# Nanobody edits at the surface of ribosome-binding factor A

The target is ribosome-binding factor A from Methylococcales, a bacterial protein that helps the small ribosomal subunit mature. Its site comprises a helix, a neighboring strand and the C-terminal segment of the sequence shown.

Target sequence: MAREFGRNARVSSQMQKELATIFQRDVRDARLGFITINEVVVTKDLASAKIYVTVLNVDEQGKRDNVKRLNELSPIIRHELAKRMRLRHISELRFFYDDSFDTGMRVAELLRD

Starting nanobody: QVQLVESGGGSVQAGGSLRLSCAASGVISGIKRMGWFRQAPGKQREFVAAIRIRDDYTYYADSVKGRFTITRDNAKNTMYLQMDSLKPEDTAVYYCNAQKRVSAYLSTFYWGQGTQVTVSS

All structures and effects on binding are computed from models of the complex, not measured. Numbering runs sequentially along each chain, without an antibody scheme. Edits are always in the 121-residue nanobody, and each mutant is built on and compared with the incumbent, the leading design at that point.

## CDR3 along the helix and strand

The first mutant changes valine 102 to glycine, serine 103 to isoleucine and phenylalanine 109 to isoleucine, and is predicted to destabilize the complex severely. Originally, positions 102 and 103 meet target Gln24, while 109 pairs with the backbone of target Ile37. The mutant has no reliable placement, so no single edit can be blamed, and the starting design stays.

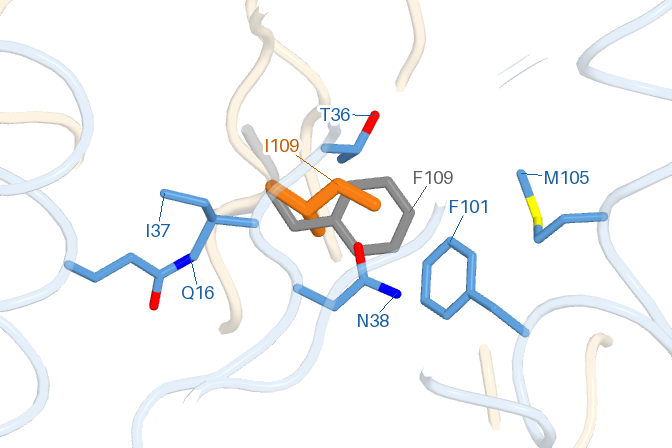
Phenylalanine 109 to isoleucine near target Gln16, Ile37 and Phe101, with the old side chain gray, the new one orange and target residues blue. Only one of the repeated predictions is pictured each time, with dashes for its possible hydrogen bonds; the text follows the consensus of the predictions, so the two can differ.

Changing threonine 108 to leucine is predicted to stabilize the complex. Threonine hydrogen-bonds to target Gln16 and the Ile37 backbone, whereas leucine rests against Gln16, Ala20 and Ile37. Nonpolar burial between helix and strand apparently outweighs the lost bonds. This mutant becomes the incumbent.

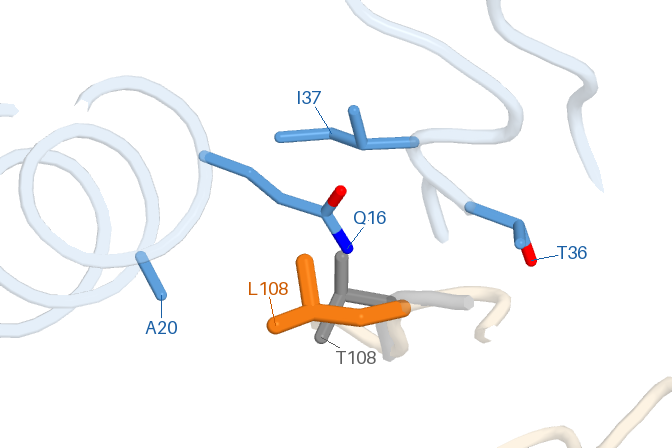
Threonine 108 to leucine beside target Gln16, Ala20, Thr36 and Ile37.

Alanine 104 to proline, tyrosine 105 to serine and phenylalanine 109 to isoleucine together bring a predicted stabilization, and all are carried forward. Position 104 still grazes target Phe34, 105 keeps its backbone bond to Ile35, and 109 keeps its contacts, including target Thr36, Asn38 and Phe101. Binder Gln44 leaves target Ser100. These contacts do not explain the gain, although proline may stiffen the loop.

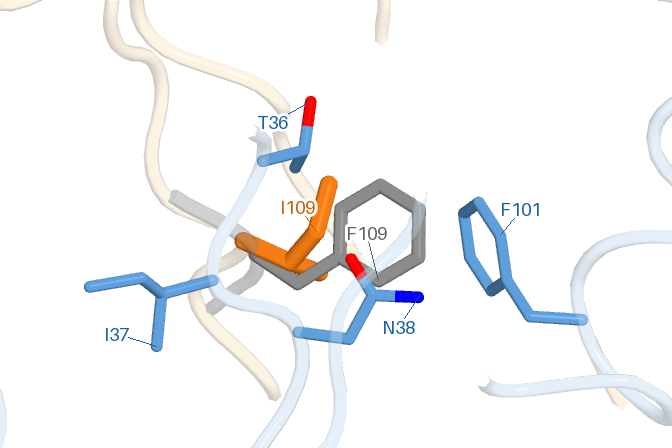
Phenylalanine 109 to isoleucine beside target Thr36, Ile37, Asn38 and Phe101.

With arginine 101 changed to leucine, predicted stability is essentially unchanged. Both side chains lie against target Phe34, suggesting that this contact needs no charge. The incumbent keeps arginine.

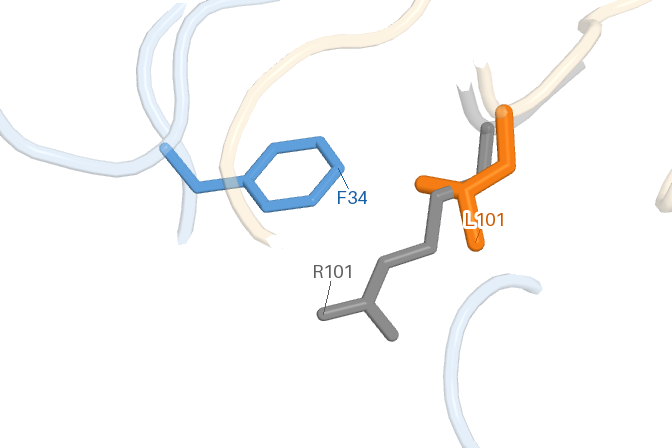
Arginine 101 to leucine next to target Phe34.

## The C-terminal segment and adjoining contacts

A mutant combining arginine 52 to serine, tyrosine 57 to phenylalanine and arginine 101 to glycine is predicted to destabilize the complex greatly and is dropped. In the incumbent, binder Arg52 forms a salt bridge with target Asp113, Tyr57 brushes target Leu111, and Arg101 covers target Phe34. Losing both arginine side chains may matter, but the mutant's position is too uncertain to tell.

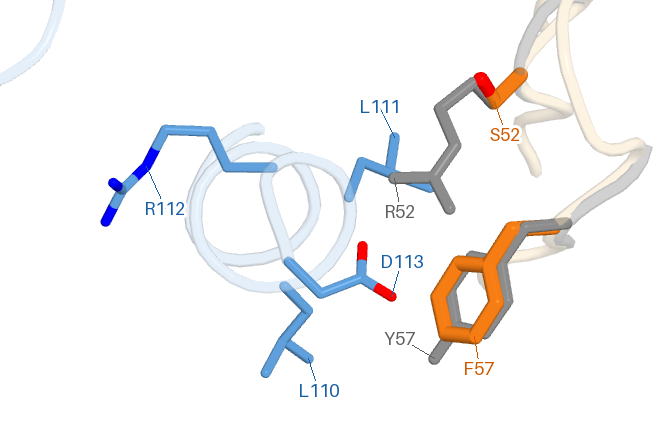
Tyrosine 57 to phenylalanine and arginine 52 to serine, overlaid on the earlier pose near target Leu110, Leu111, Arg112 and Asp113.

The pair arginine 33 to alanine and glutamine 99 to leucine is predicted to stabilize the complex and enters the incumbent. Position 33 moves its contact from target Met105 to Leu110. Position 99 trades a hydrogen bond with target Thr36 for contact with Val107, Leu110 and Leu111. Binder Lys32, Phe37 and Arg54 also gain contacts with this segment. A smaller, less polar surface plausibly lets these hydrophobic target residues settle in, though the two contributions cannot be separated.

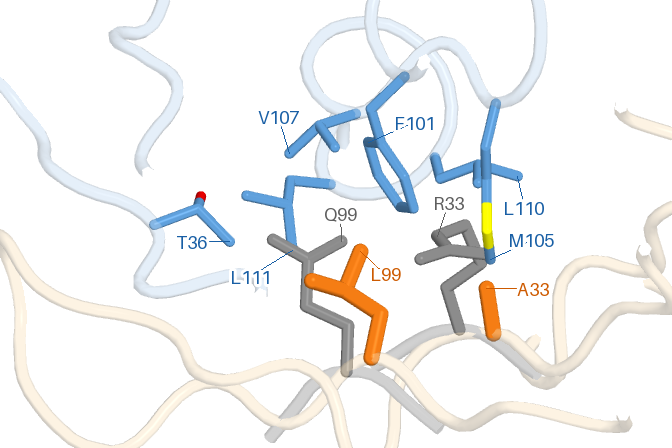
Glutamine 99 to leucine and arginine 33 to alanine near target Thr36, Met105, Val107, Leu110 and Leu111.

Predicted destabilization follows from arginine 54 to phenylalanine with isoleucine 109 to valine. Phenylalanine reaches target Leu111 but cannot replace arginine's hydrogen bonds to the backbone of Arg112 and Asp113. The shorter valine loses target Thr36, and binder Lys32 and Ala33 lose their contacts. Either edit could be responsible, and neither is kept.

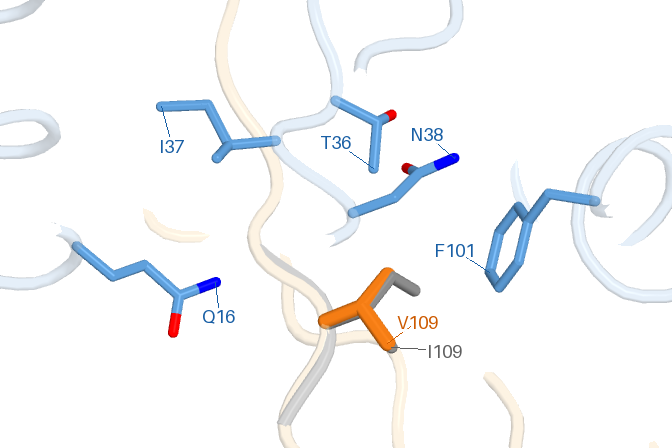
Isoleucine 109 to valine beside target Gln16, Thr36, Ile37, Asn38 and Phe101.

Valine 102 to serine with serine 103 to threonine is predicted to destabilize the complex sharply, leaving no dependable binding arrangement. The original residues touch only target Gln24, valine just lightly. These contacts hardly account for so large a loss, which may instead reflect a changed loop shape. The incumbent stands.

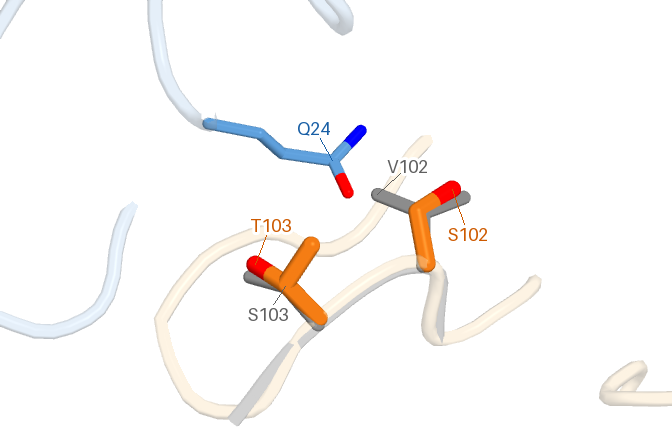
Serine 103 to threonine and valine 102 to serine, overlaid on the earlier pose by target Gln24.

Changing alanine 33 to methionine and tyrosine 59 to asparagine destabilizes the modelled complex, and the mutant is set aside. Methionine adds contact with target Met105. Asparagine, however, only skims the segment, losing tyrosine's hydrogen bond to the target Arg106 backbone and its contact with Leu110. Binder Arg54 also exchanges its backbone bonds for a salt bridge with target Asp113. Tyrosine's reach may be useful, but its effect is not isolated.

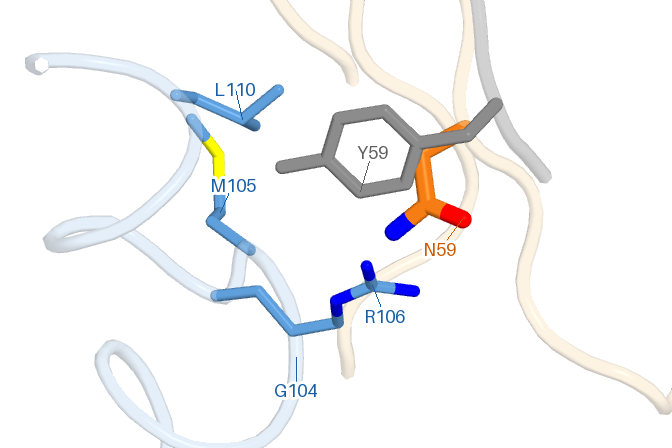
Tyrosine 59 to asparagine near target Gly104, Met105, Arg106 and Leu110.

## The central CDR3 residues and their flanks

Lysine 32 to alanine, valine 102 to serine and serine 107 to leucine produce a large predicted destabilization and are discarded. Binder Lys32 normally touches target Leu111, while Ser107 pairs with the strand backbone and hydrogen-bonds to target Thr36. Leucine lacks the hydroxyl, but the mutant cannot be placed with confidence, and its edit at 102 is shared with an earlier destabilized mutant.

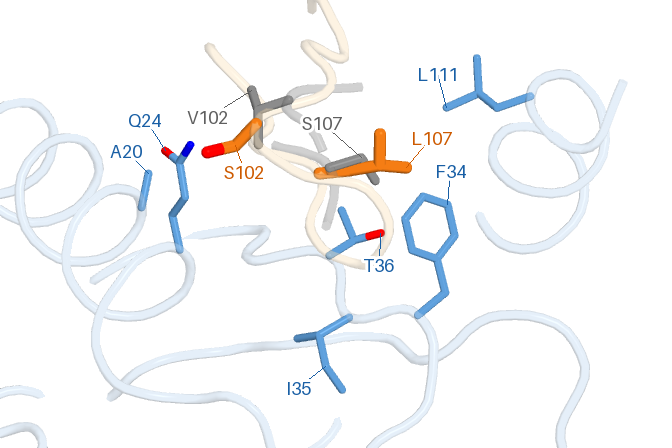
Serine 107 to leucine and valine 102 to serine near target Gln24, Phe34, Ile35 and Thr36.

The combination of serine 103 to asparagine, serine 107 to aspartate and leucine 108 to phenylalanine is predicted to destabilize the complex. Asparagine retains target Gln24, aspartate keeps the backbone pairing but loses the hydrogen bond to Thr36, and phenylalanine additionally reaches target Leu19. The binder shifts, and its Lys32, Ala33 and Phe37 lose C-terminal contacts. Extra bulk may displace it, and the incumbent is retained.

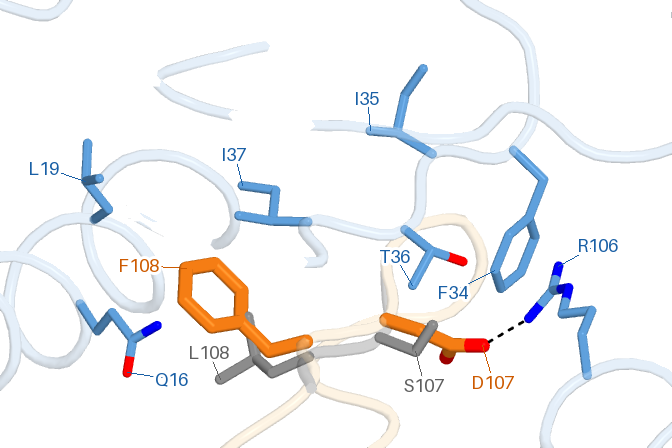
Serine 107 to aspartate and leucine 108 to phenylalanine near target Gln16, Leu19, Thr36 and Ile37.

For arginine 54 to glutamine with leucine 106 to valine, the prediction is a less stable complex. Glutamine loses arginine's backbone bonds and only grazes target Arg112 and Asp113. Leucine spans target Ala20, Phe23, Ile35 and Ile37, whereas valine reaches Phe23 alone. Both replacements seem too short, and neither is adopted.

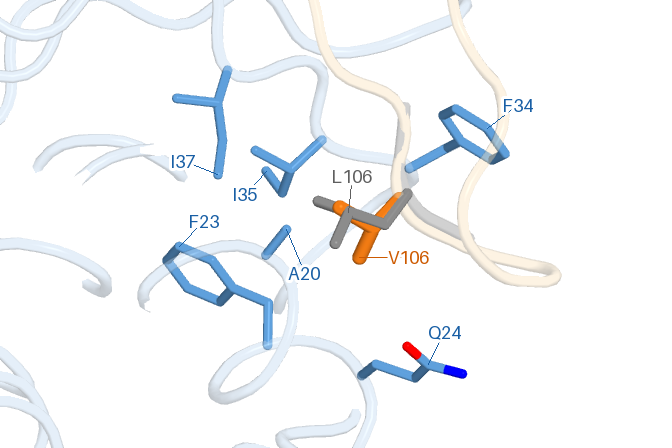
Leucine 106 to valine beside target Ala20, Phe23, Ile35 and Ile37.

Arginine 101 to leucine, now paired with leucine 108 to glutamate, is predicted to destabilize the complex strongly and is rejected. Position 101 still meets target Phe34, but glutamate keeps only Gln16, giving up Ala20 and Ile37. Because the edit at 101 was neutral on an earlier incumbent, the likelier cause is a charge introduced into a largely nonpolar site.

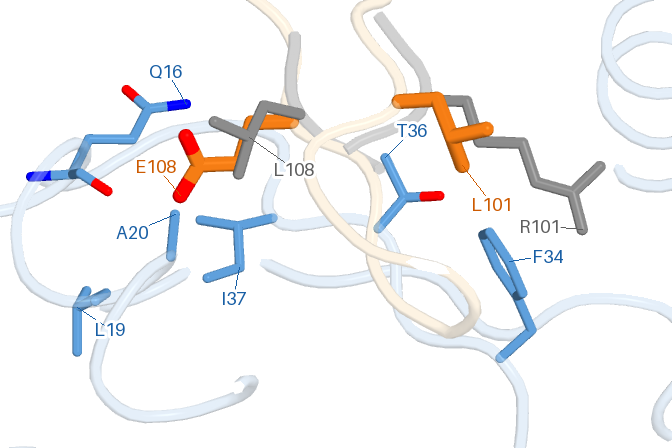
Leucine 108 to glutamate and arginine 101 to leucine near target Gln16, Ala20, Phe34 and Ile37.

On its own, leucine 106 to aspartate severely destabilizes the predicted complex, and no credible pose remains. The patch formed by target Ala20, Phe23, Ile35 and Ile37 offers a carboxylate no partner, so burying one there is probably costly. Leucine stays.

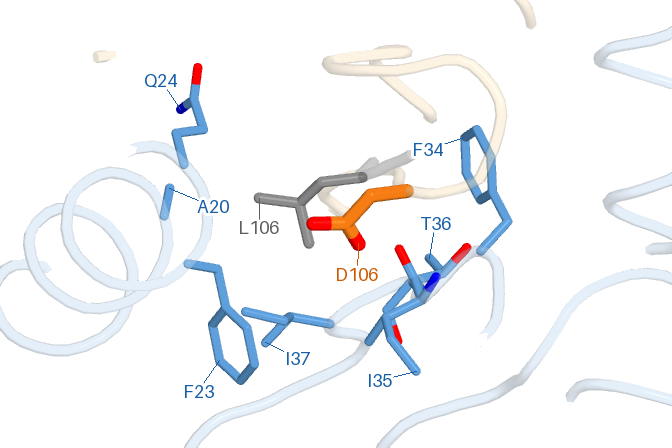
Leucine 106 to aspartate, overlaid on the earlier pose among target Ala20, Phe23, Ile35 and Ile37.

Asparagine 97 to aspartate with tyrosine 110 to arginine is expected to destabilize the complex and is not retained. Arginine hydrogen-bonds to target Ser13 and Gln16, where tyrosine only brushed Gln16. However, position 97 loses target Met105, as do binder Phe37 and Phe47, and binder Tyr59 loses its bond to target Arg106. The new polar contacts apparently cannot offset loosening around the methionine.

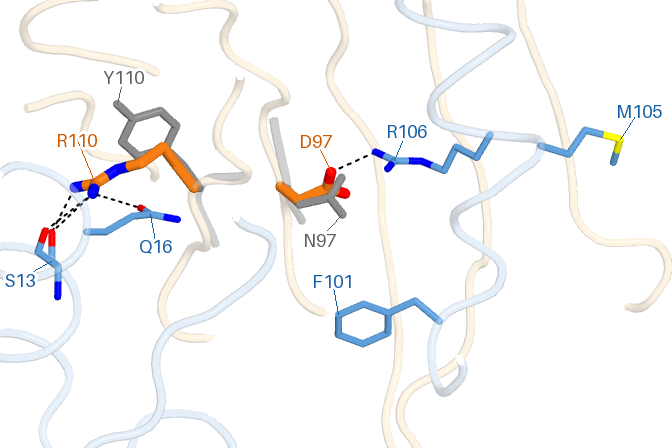
Tyrosine 110 to arginine and asparagine 97 to aspartate near target Ser13, Gln16 and Met105.

Changing leucine 99 to arginine, serine 103 to arginine and leucine 106 to tyrosine is predicted to destabilize the complex heavily, so the incumbent remains. The edits put a charge where leucine met target Val107, Leu110 and Leu111, and add bulk by target Gln24 and Phe23. Each could interfere, but the model settles on no trustworthy arrangement.

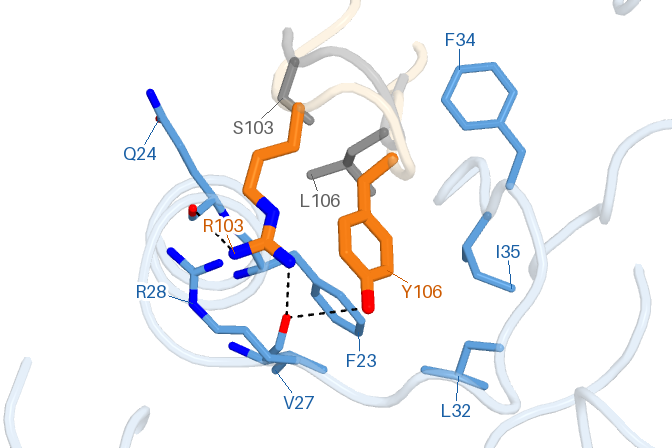
Leucine 106 to tyrosine and serine 103 to arginine near target Phe23, Gln24, Arg28 and Ile35.

## The interface as a whole

The best design carries Ala33, Leu99, Pro104, Ser105, Leu108 and Ile109. Its complex is modelled with confidence and is predicted to be far more stable than the starting one.

Final nanobody: QVQLVESGGGSVQAGGSLRLSCAASGVISGIKAMGWFRQAPGKQREFVAAIRIRDDYTYYADSVKGRFTITRDNAKNTMYLQMDSLKPEDTAVYYCNALKRVSPSLSLIYWGQGTQVTVSS

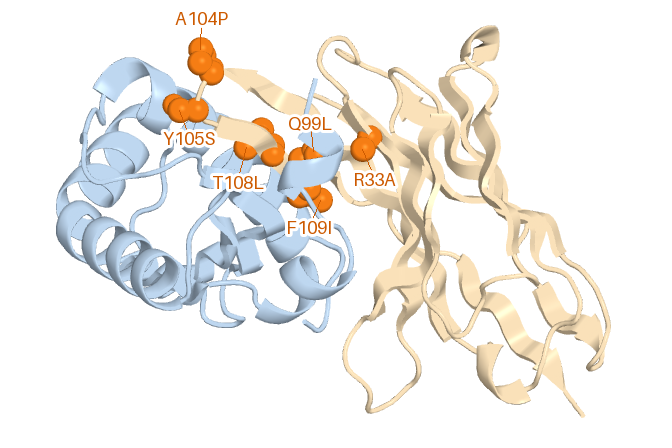
The final complex, with the target pale blue, the binder pale orange and side chains that differ from the start as orange spheres.

The predictions favor a CDR3 that pairs with the backbone of target Ile35 and Ile37 through binder positions 105, 107 and 109, with leucines at 106 and 108 covering the nonpolar surface between helix and strand. Serine suits 107, where it bonds to target Thr36, and isoleucine fits 109 against target Phe101.

At the C-terminal segment, they favor a small residue at binder position 33 together with leucine at 99, facing target Val107, Leu110 and Leu111. Binder Arg54 and Tyr59 supply hydrogen bonds to the target backbone, while Phe37, Phe47 and Asn97 surround target Met105.

The clearest thing to avoid is an acidic side chain at 106 or 108. On weaker evidence from combined edits, the predictions also disfavor resizing those leucines, adding charge at 97 or 99, replacing Arg54 or Tyr59, and altering Val102 or Ser103.